Designing a minibinder against a DUF2887 domain-containing protein

The target is a DUF2887 domain-containing protein from Synechococcales, possibly a single domain of it.

Target sequence: MVLLEVQMHPDSGFHHRLAAQSCRFLQKYPQVEHLEVVVITPHQRIGLGPTKLPRLLQVLLQEVHWISLEALQCGA

Starting binder: MNWRKIAKAFKKVVKNSKKSVKEGEKDVKKDLKEIEKALSKVLEDESSSESSIKKVMAKALSKLDKLYKKHPSLSARAVAVN

Computed backbone of the complex, before any changes:
Amino acid sequence: MVLLEVQMHPDSGFHHRLAAQSCRFLQKYPQVEHLEVVVITPHQRIGLGPTKLPRLLQVLLQEVHWISLEALQCGA
Amino acid sequence: MNWRKIAKAFKKVVKNSKKSVKEGEKDVKKDLKEIEKALSKVLEDESSSESSIKKVMAKALSKLDKLYKKHPSLSARAVAVN
């Protein structure tokens, strides 16, 4: 199962929001064994908030697949 | 990573963005319909390659990026696809 977030604007609260959304989805669908979380941004330098995060969030965010539009346009 | 599933999810994001278009923004709604149509076309073809899907996605995302910058009331919401 794929959970997709298209984040084209800076958002300093993004990491907390994404973690909350992912956990809420798993709560709603407890039978899901594999959740692929995918984030699309315009580029890798977009401001998404602090990078120094609580360990729980760090672990959750390690499972996120990041795609940038800039990379897609270069054939990556 | 399954690019067909990602494209299906992105089509839902576009469809949801169309629902948030305000009255008097008919050109925005038209652009979102064109993006949705392009995604539907590549997804309708069961034999579409990953490269073809990625190219359609890149073009669609470029258009969406411009729309979101001009129209801050449009927001992406997380969507899920099997």

All structures and binding outcomes here are computed predictions, not measurements.

Step 1. Problem: Binder loop residue N2 grazes target E36, and D65, in the binder's third helix, rests against target M8. Does N2L+D65S leave binding unchanged? Solution: No, predicted binding goes down, and the starting design stays. L2 meets target E36 and H65, and S65 still touches target M8. However, binder M1 loses target H65 and I67, and binder K54 loses its hydrogen bond to the backbone of target A76. These losses may matter, but neither change can be singled out.

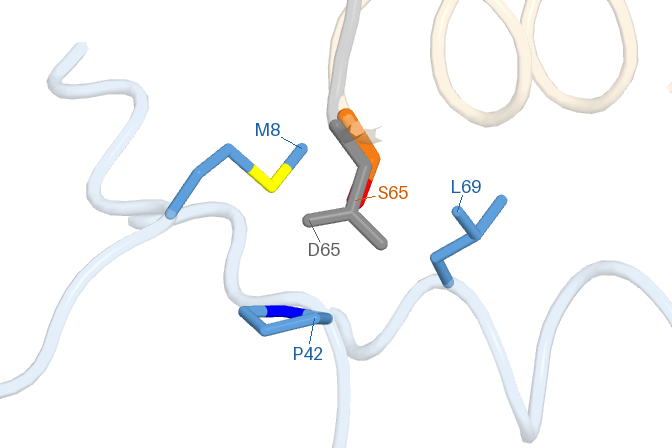
D65S near target M8, P42 and L69, with the old side chain gray, the new one orange and target residues blue. Dashes in these pictures mark polar contacts in a single prediction; the discussion ignores those that don't recur across predictions.

Step 2. Problem: Binder I6, in the first helix, sits against target V38. True or false: I6M strengthens binding. Solution: False; predicted binding gets far weaker, and the change is dropped. M6 touches target L4 and V38, but the binder's K54 hydrogen bond disappears and binder A76 leaves target V6. A longer, flexible side chain may fit this hydrophobic patch less well than branched isoleucine.

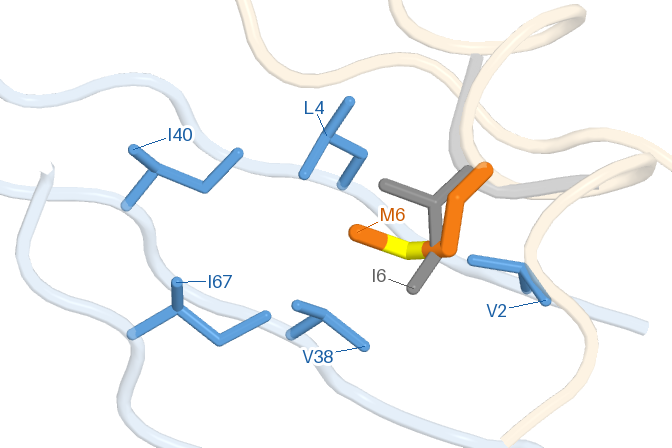
I6M near target V2, L4, V38, I40 and I67.

Step 3. Problem: Binder K54, in the third helix, touches target L72 and hydrogen-bonds to target A76. The backbone of binder loop residue A78 bonds to target E5. Would K54P+A78G make the design bind any differently? Solution: Yes, more weakly in the prediction, so neither is kept. G78 retains its bond, while P54 has no lasting contact. Proline may disturb the helix and glycine may loosen the loop, but their effects cannot be separated.

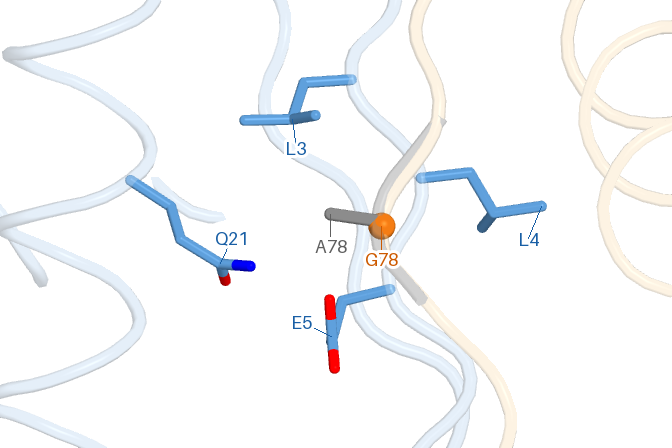
A78G near target L3, L4, E5 and Q21.

Step 4. Problem: Binder S48 lies in a loop with no regular target contact. What happens to binding with S48A? Solution: Predicted binding stays put, and the change is not adopted. A48 also stays clear of the target. Binder A76 loses target V6, suggesting that this contact matters little.

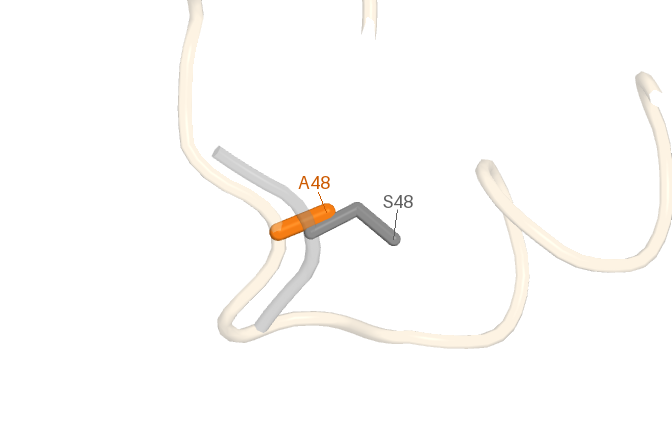
S48A, with no target residue near enough to draw.

Step 5. Problem: Binder A78 engages target E5 through a backbone hydrogen bond, just before the binder's strand. Would you expect A78P to destabilise the complex? Solution: No, the complex is predicted to be stabilised, and this becomes the best design so far. P78 gives up the bond but nestles against target L3, E5 and Q21. Its ring probably adds packing surface and may hold the backbone ready for strand pairing.

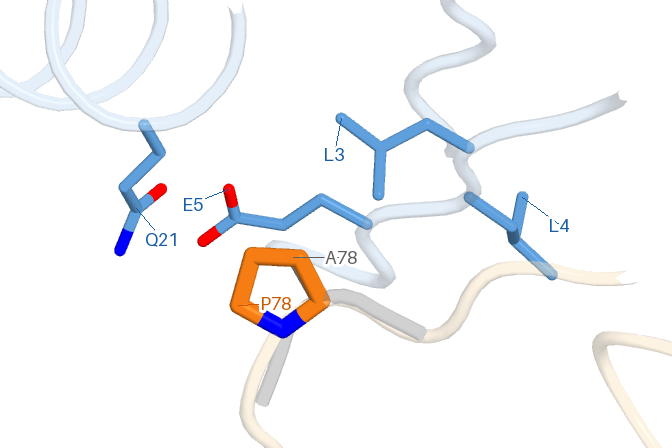
A78P near target L3, L4, E5 and Q21.

Step 6. Problem: Binder K11, in the first helix, has no lasting target contact. Good or bad for binding: K11M? Solution: Neither, by prediction, so lysine stays. Methionine finds no partner either, which likely explains the result.

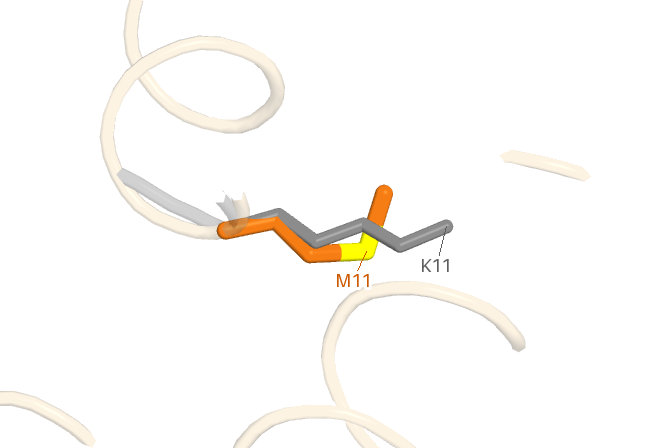
K11M, with no target residue near enough to draw.

Step 7. Problem: Binder D65 lies against M8 in a target loop. Does D65H leave binding unchanged? Solution: Yes, predicted binding is essentially unchanged, and the change is set aside. Binder H65 reaches target P42 as well as M8, but the extra contact apparently adds little.

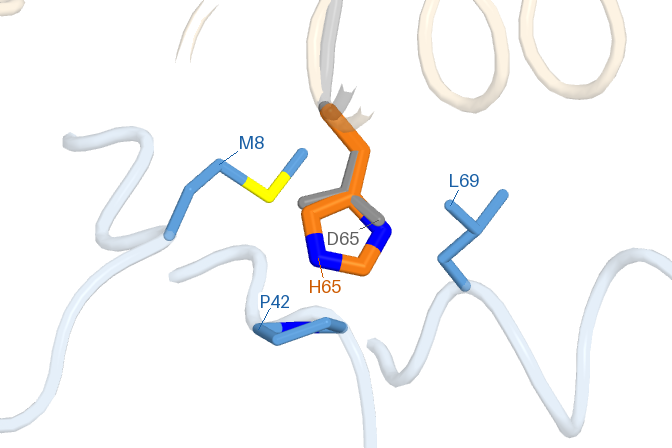
D65H near target M8, P42 and L69.

Step 8. Problem: Binder A58, in the third helix, touches L72 in a target helix. True or false: A58L strengthens binding. Solution: False; computed binding gets far weaker, so alanine stays. L58 touches target L72 and Q73, and binder S62 gains a hydrogen bond to target Q73. Yet binder K54 loses target L72, and binder D65 loses target M8. Leucine probably crowds a tight junction and shifts the helix.

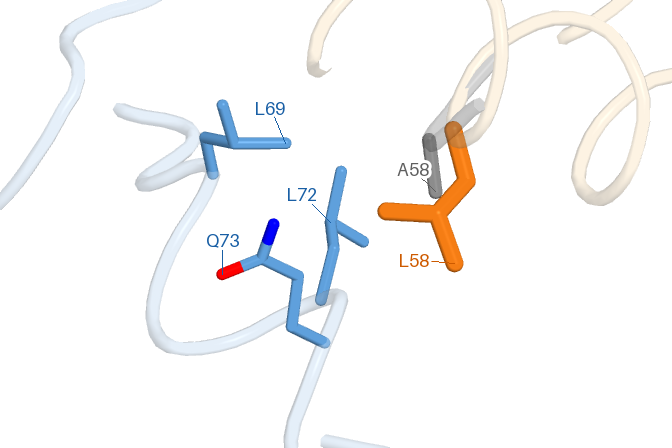
A58L near target L69, L72 and Q73.

Step 9. Problem: Binder F10, in the first helix, rests on target V6, and binder D65 on target M8. Would F10L+D65H bind any differently from the best design so far? Solution: Yes, more strongly in the prediction, and both changes are carried forward with A78P. L10 only brushes target L4 and V6, while binder H65 touches target M8 and P42. Since D65H alone is neutral, F10L appears responsible, either by itself or together with the histidine. The contacts do not explain the gain, though a smaller residue might relieve crowding.

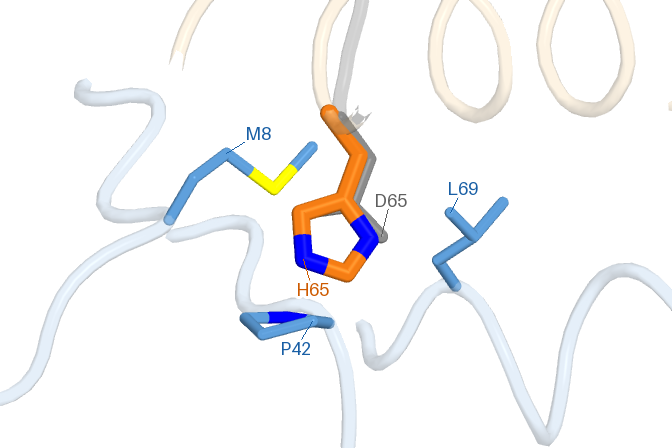
D65H near target M8, P42 and L69.

Step 10. Problem: Binder I6 now touches target V38 and I67. Suppose I6F is introduced: what happens to binding? Solution: Predicted binding decreases, and isoleucine stays. F6 adds target V2, and binder L61 reaches target V6, but binder M1 loses target I67. The ring may take up room without offering enough in return.

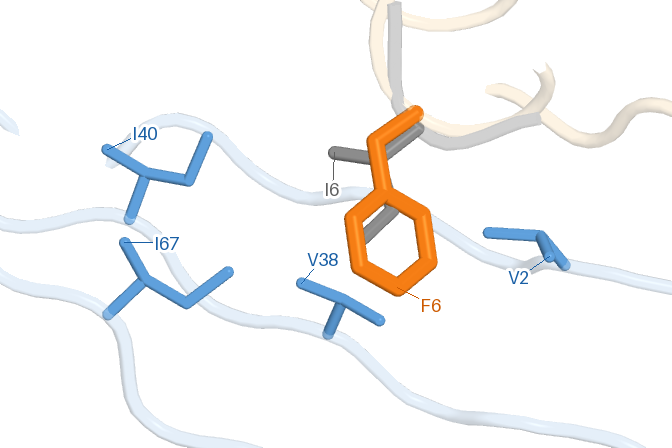
I6F near target V2, V38, I40 and I67.

Step 11. Problem: Binder loop residue H71 makes no persistent target contact. Would you expect H71N to destabilise the complex? Solution: No, modelled stability stays about the same, and the change is not kept. N71 is likewise uninvolved, as expected for a position outside the interface.

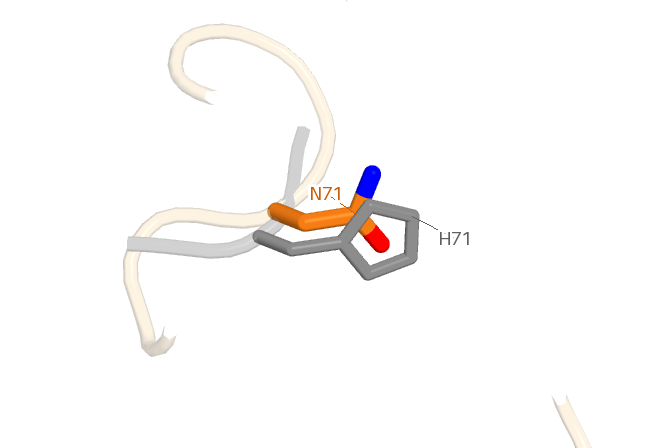
H71N, with no target residue near enough to draw.

Step 12. Problem: Binder loop residue E23 has no regular target partner. Binder Y68, in the third helix, touches target M8 and makes a backbone hydrogen bond to target H9. Good or bad for binding: E23G+Y68F? Solution: Neither, in the prediction, and the pair is set aside. G23 remains uninvolved and F68 keeps both interactions, so the tyrosine hydroxyl seems dispensable.

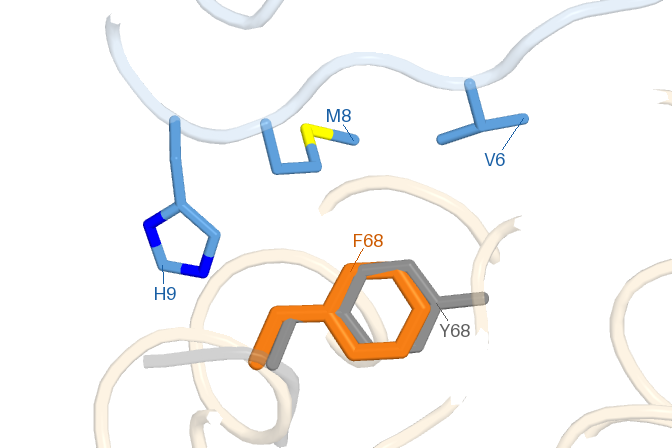
Y68F near target V6, M8 and H9.

Step 13. Problem: Binder I6 contacts target V38 and I67, while binder K69, in the third helix, skims target H9. Does I6Y+K69L leave binding unchanged? Solution: Yes, predicted binding is about the same, and neither is adopted. Y6 adds target V2 and E36, hydrogen-bonding to the latter, and L69 grazes target M8 and H9. Binder M1 loses target I67, and binder K54 loses its hydrogen bond. The new bond may offset the ring's bulk, although K69L could also contribute.

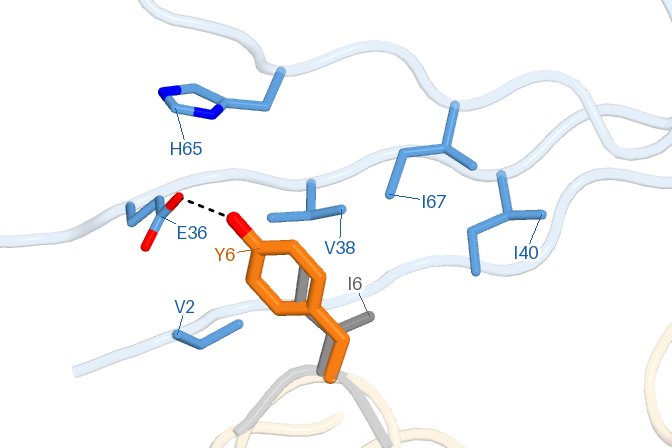
I6Y near target V2, E36, V38, I40, H65 and I67.

Step 14. Problem: Binder I6 meets target V38 and I67, whereas binder loop residue E46 has no lasting contact. True or false: I6V+E46P strengthens binding. Solution: False; predicted binding is essentially unchanged, and the best design so far stands. V6 keeps only target V38, P46 finds no partner, and binder L61 gains target V6. Valine, compact and branched like isoleucine, seems an adequate substitute.

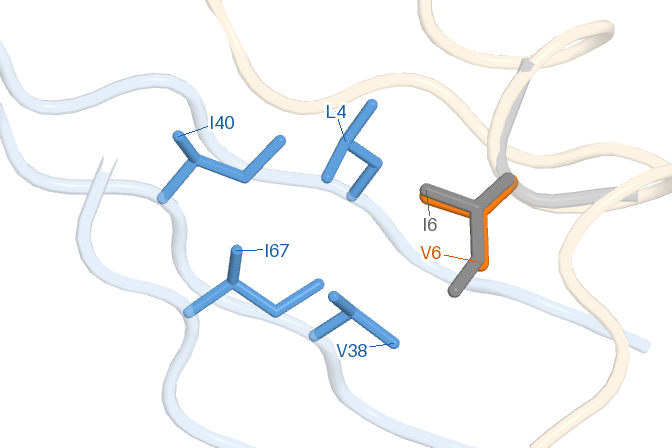
I6V near target L4, V38, I40 and I67.

Step 15. Problem: Binder loop residues N2 and H71 now both lack consistent target contacts. Would N2S+H71N make the design bind any differently? Solution: No, essentially no difference is predicted, and neither is kept. Neither new residue engages the target. Binder M1 trades contact with target I67 for a backbone hydrogen bond to target E36, possibly an even exchange.

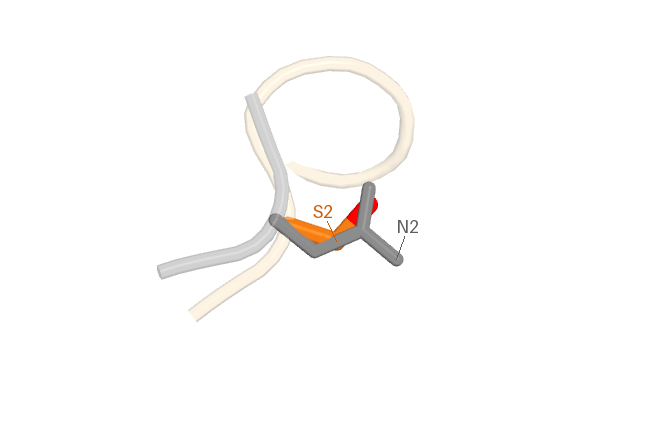
N2S, with no target residue near enough to draw.

Step 16. Problem: M1, in the binder's opening loop, lies on target H65 and I67, and binder I6 on target V38 and I67. What happens to binding with M1F+I6V? Solution: Computed binding stays put, and the pair is not carried forward. F1 adds target V38, while binder V6 loses target I67. The two hydrophobic side chains seem to cover the same patch about as well as before.

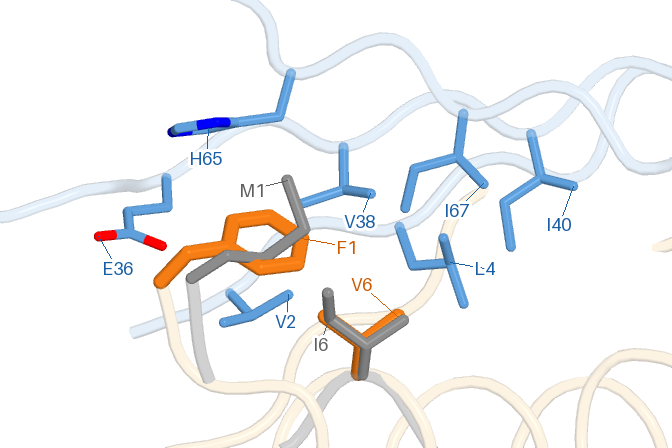
M1F+I6V near target V2, L4, E36, V38, I40, H65 and I67.

Step 17. Problem: Binder I6 sits on the target's strands at V38 and I67. Would you expect I6W to destabilise the complex? Solution: Yes, the complex is predicted to be destabilised, so the change is dropped. W6 spreads over target V2, V38, H65 and I67, while binder M1 loses the last two. Like phenylalanine, tryptophan probably displaces its neighbour without making tyrosine's hydrogen bond.

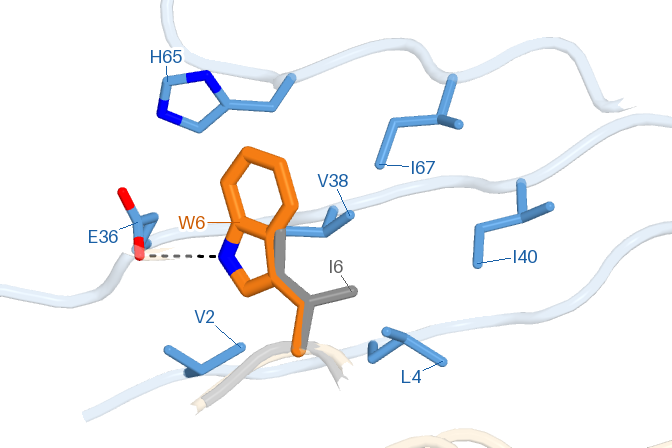
I6W near target V2, L4, E36, V38, I40, H65 and I67.

Step 18. Problem: Binder A9, in the first helix, touches target L4, and binder strand residue V81 pairs backbones with target V2. Good or bad for binding: A9I+V81A? Solution: Bad, by prediction, and both are discarded. I9 adds target V2 and A81 keeps the pairing, but binder I6 loses target V38 and binder V13 loses target V6. Extra bulk at position 9 may lift the helix, though alanine's lower strand preference could also matter.

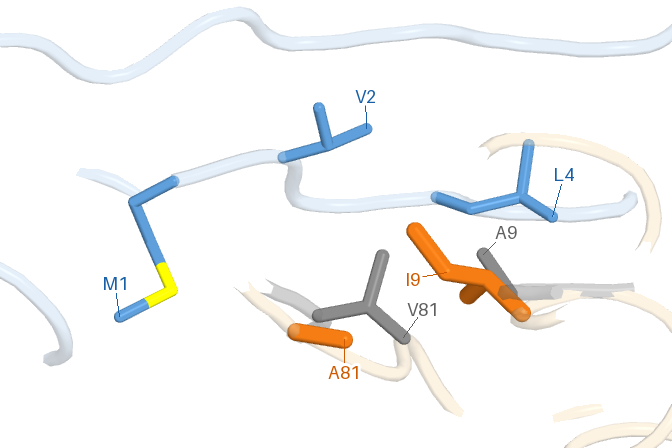
A9I+V81A near target M1, V2 and L4.

Step 19. Problem: Binder V13, in the first helix, contacts target V6, and the binder's terminal N82 brushes target M1. Does V13T+N82F leave binding unchanged? Solution: Yes, predicted binding is about the same, and neither is kept. T13 retains target V6, and F82 lies against target M1 and Y29. Packing at the chain end may add little, or the more polar threonine may cancel a gain.

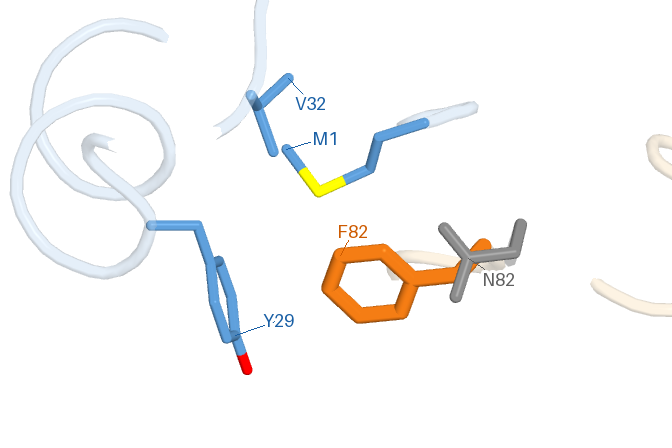
N82F near target M1, Y29 and V32.

The best design overall carries F10L+D65H+A78P. It is predicted to bind better than the start, and its interface is modelled with confidence.

Final binder: MNWRKIAKALKKVVKNSKKSVKEGEKDVKKDLKEIEKALSKVLEDESSSESSIKKVMAKALSKLHKLYKKHPSLSARPVAVN

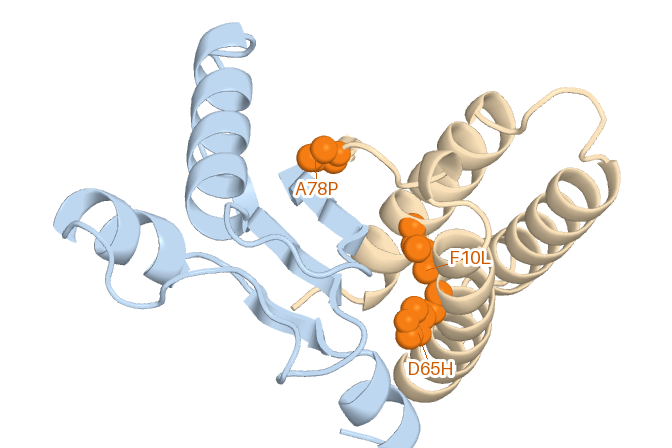
The final complex, with the target pale blue, the binder pale orange and side chains that differ from the start as orange spheres.

The predictions favor a binder that pairs a strand with the target and covers the adjoining hydrophobic surface with helices. Binder V79 and V81 make backbone bonds to target L4 and V2, and binder A80 touches target M1 and F25. Proline at binder position 78, leading into this strand, is the only change that helps when tried alone.

Along the binder's first helix and the loop before it, hydrophobic M1 and W3 cover target I67, while K5, I6, A9 and V13 lie across the target's strands. The predictions favor compact, branched isoleucine or valine at binder position 6, and leucine over phenylalanine at 10, at least with histidine at 65. In the binder's third helix, K54 and a small A58 meet target L72, while hydrophobic L61 and the rings of H65 and Y68 gather around target M8.

The predictions argue most strongly against leucine at binder position 58 and methionine at 6, and also against phenylalanine or tryptophan at 6. The pairs N2L+D65S, K54P+A78G and A9I+V81A are disfavored too, and changes outside the interface show no benefit. Overall, they favor side chains that fit without dislodging their neighbours over larger ones that merely touch more of the target.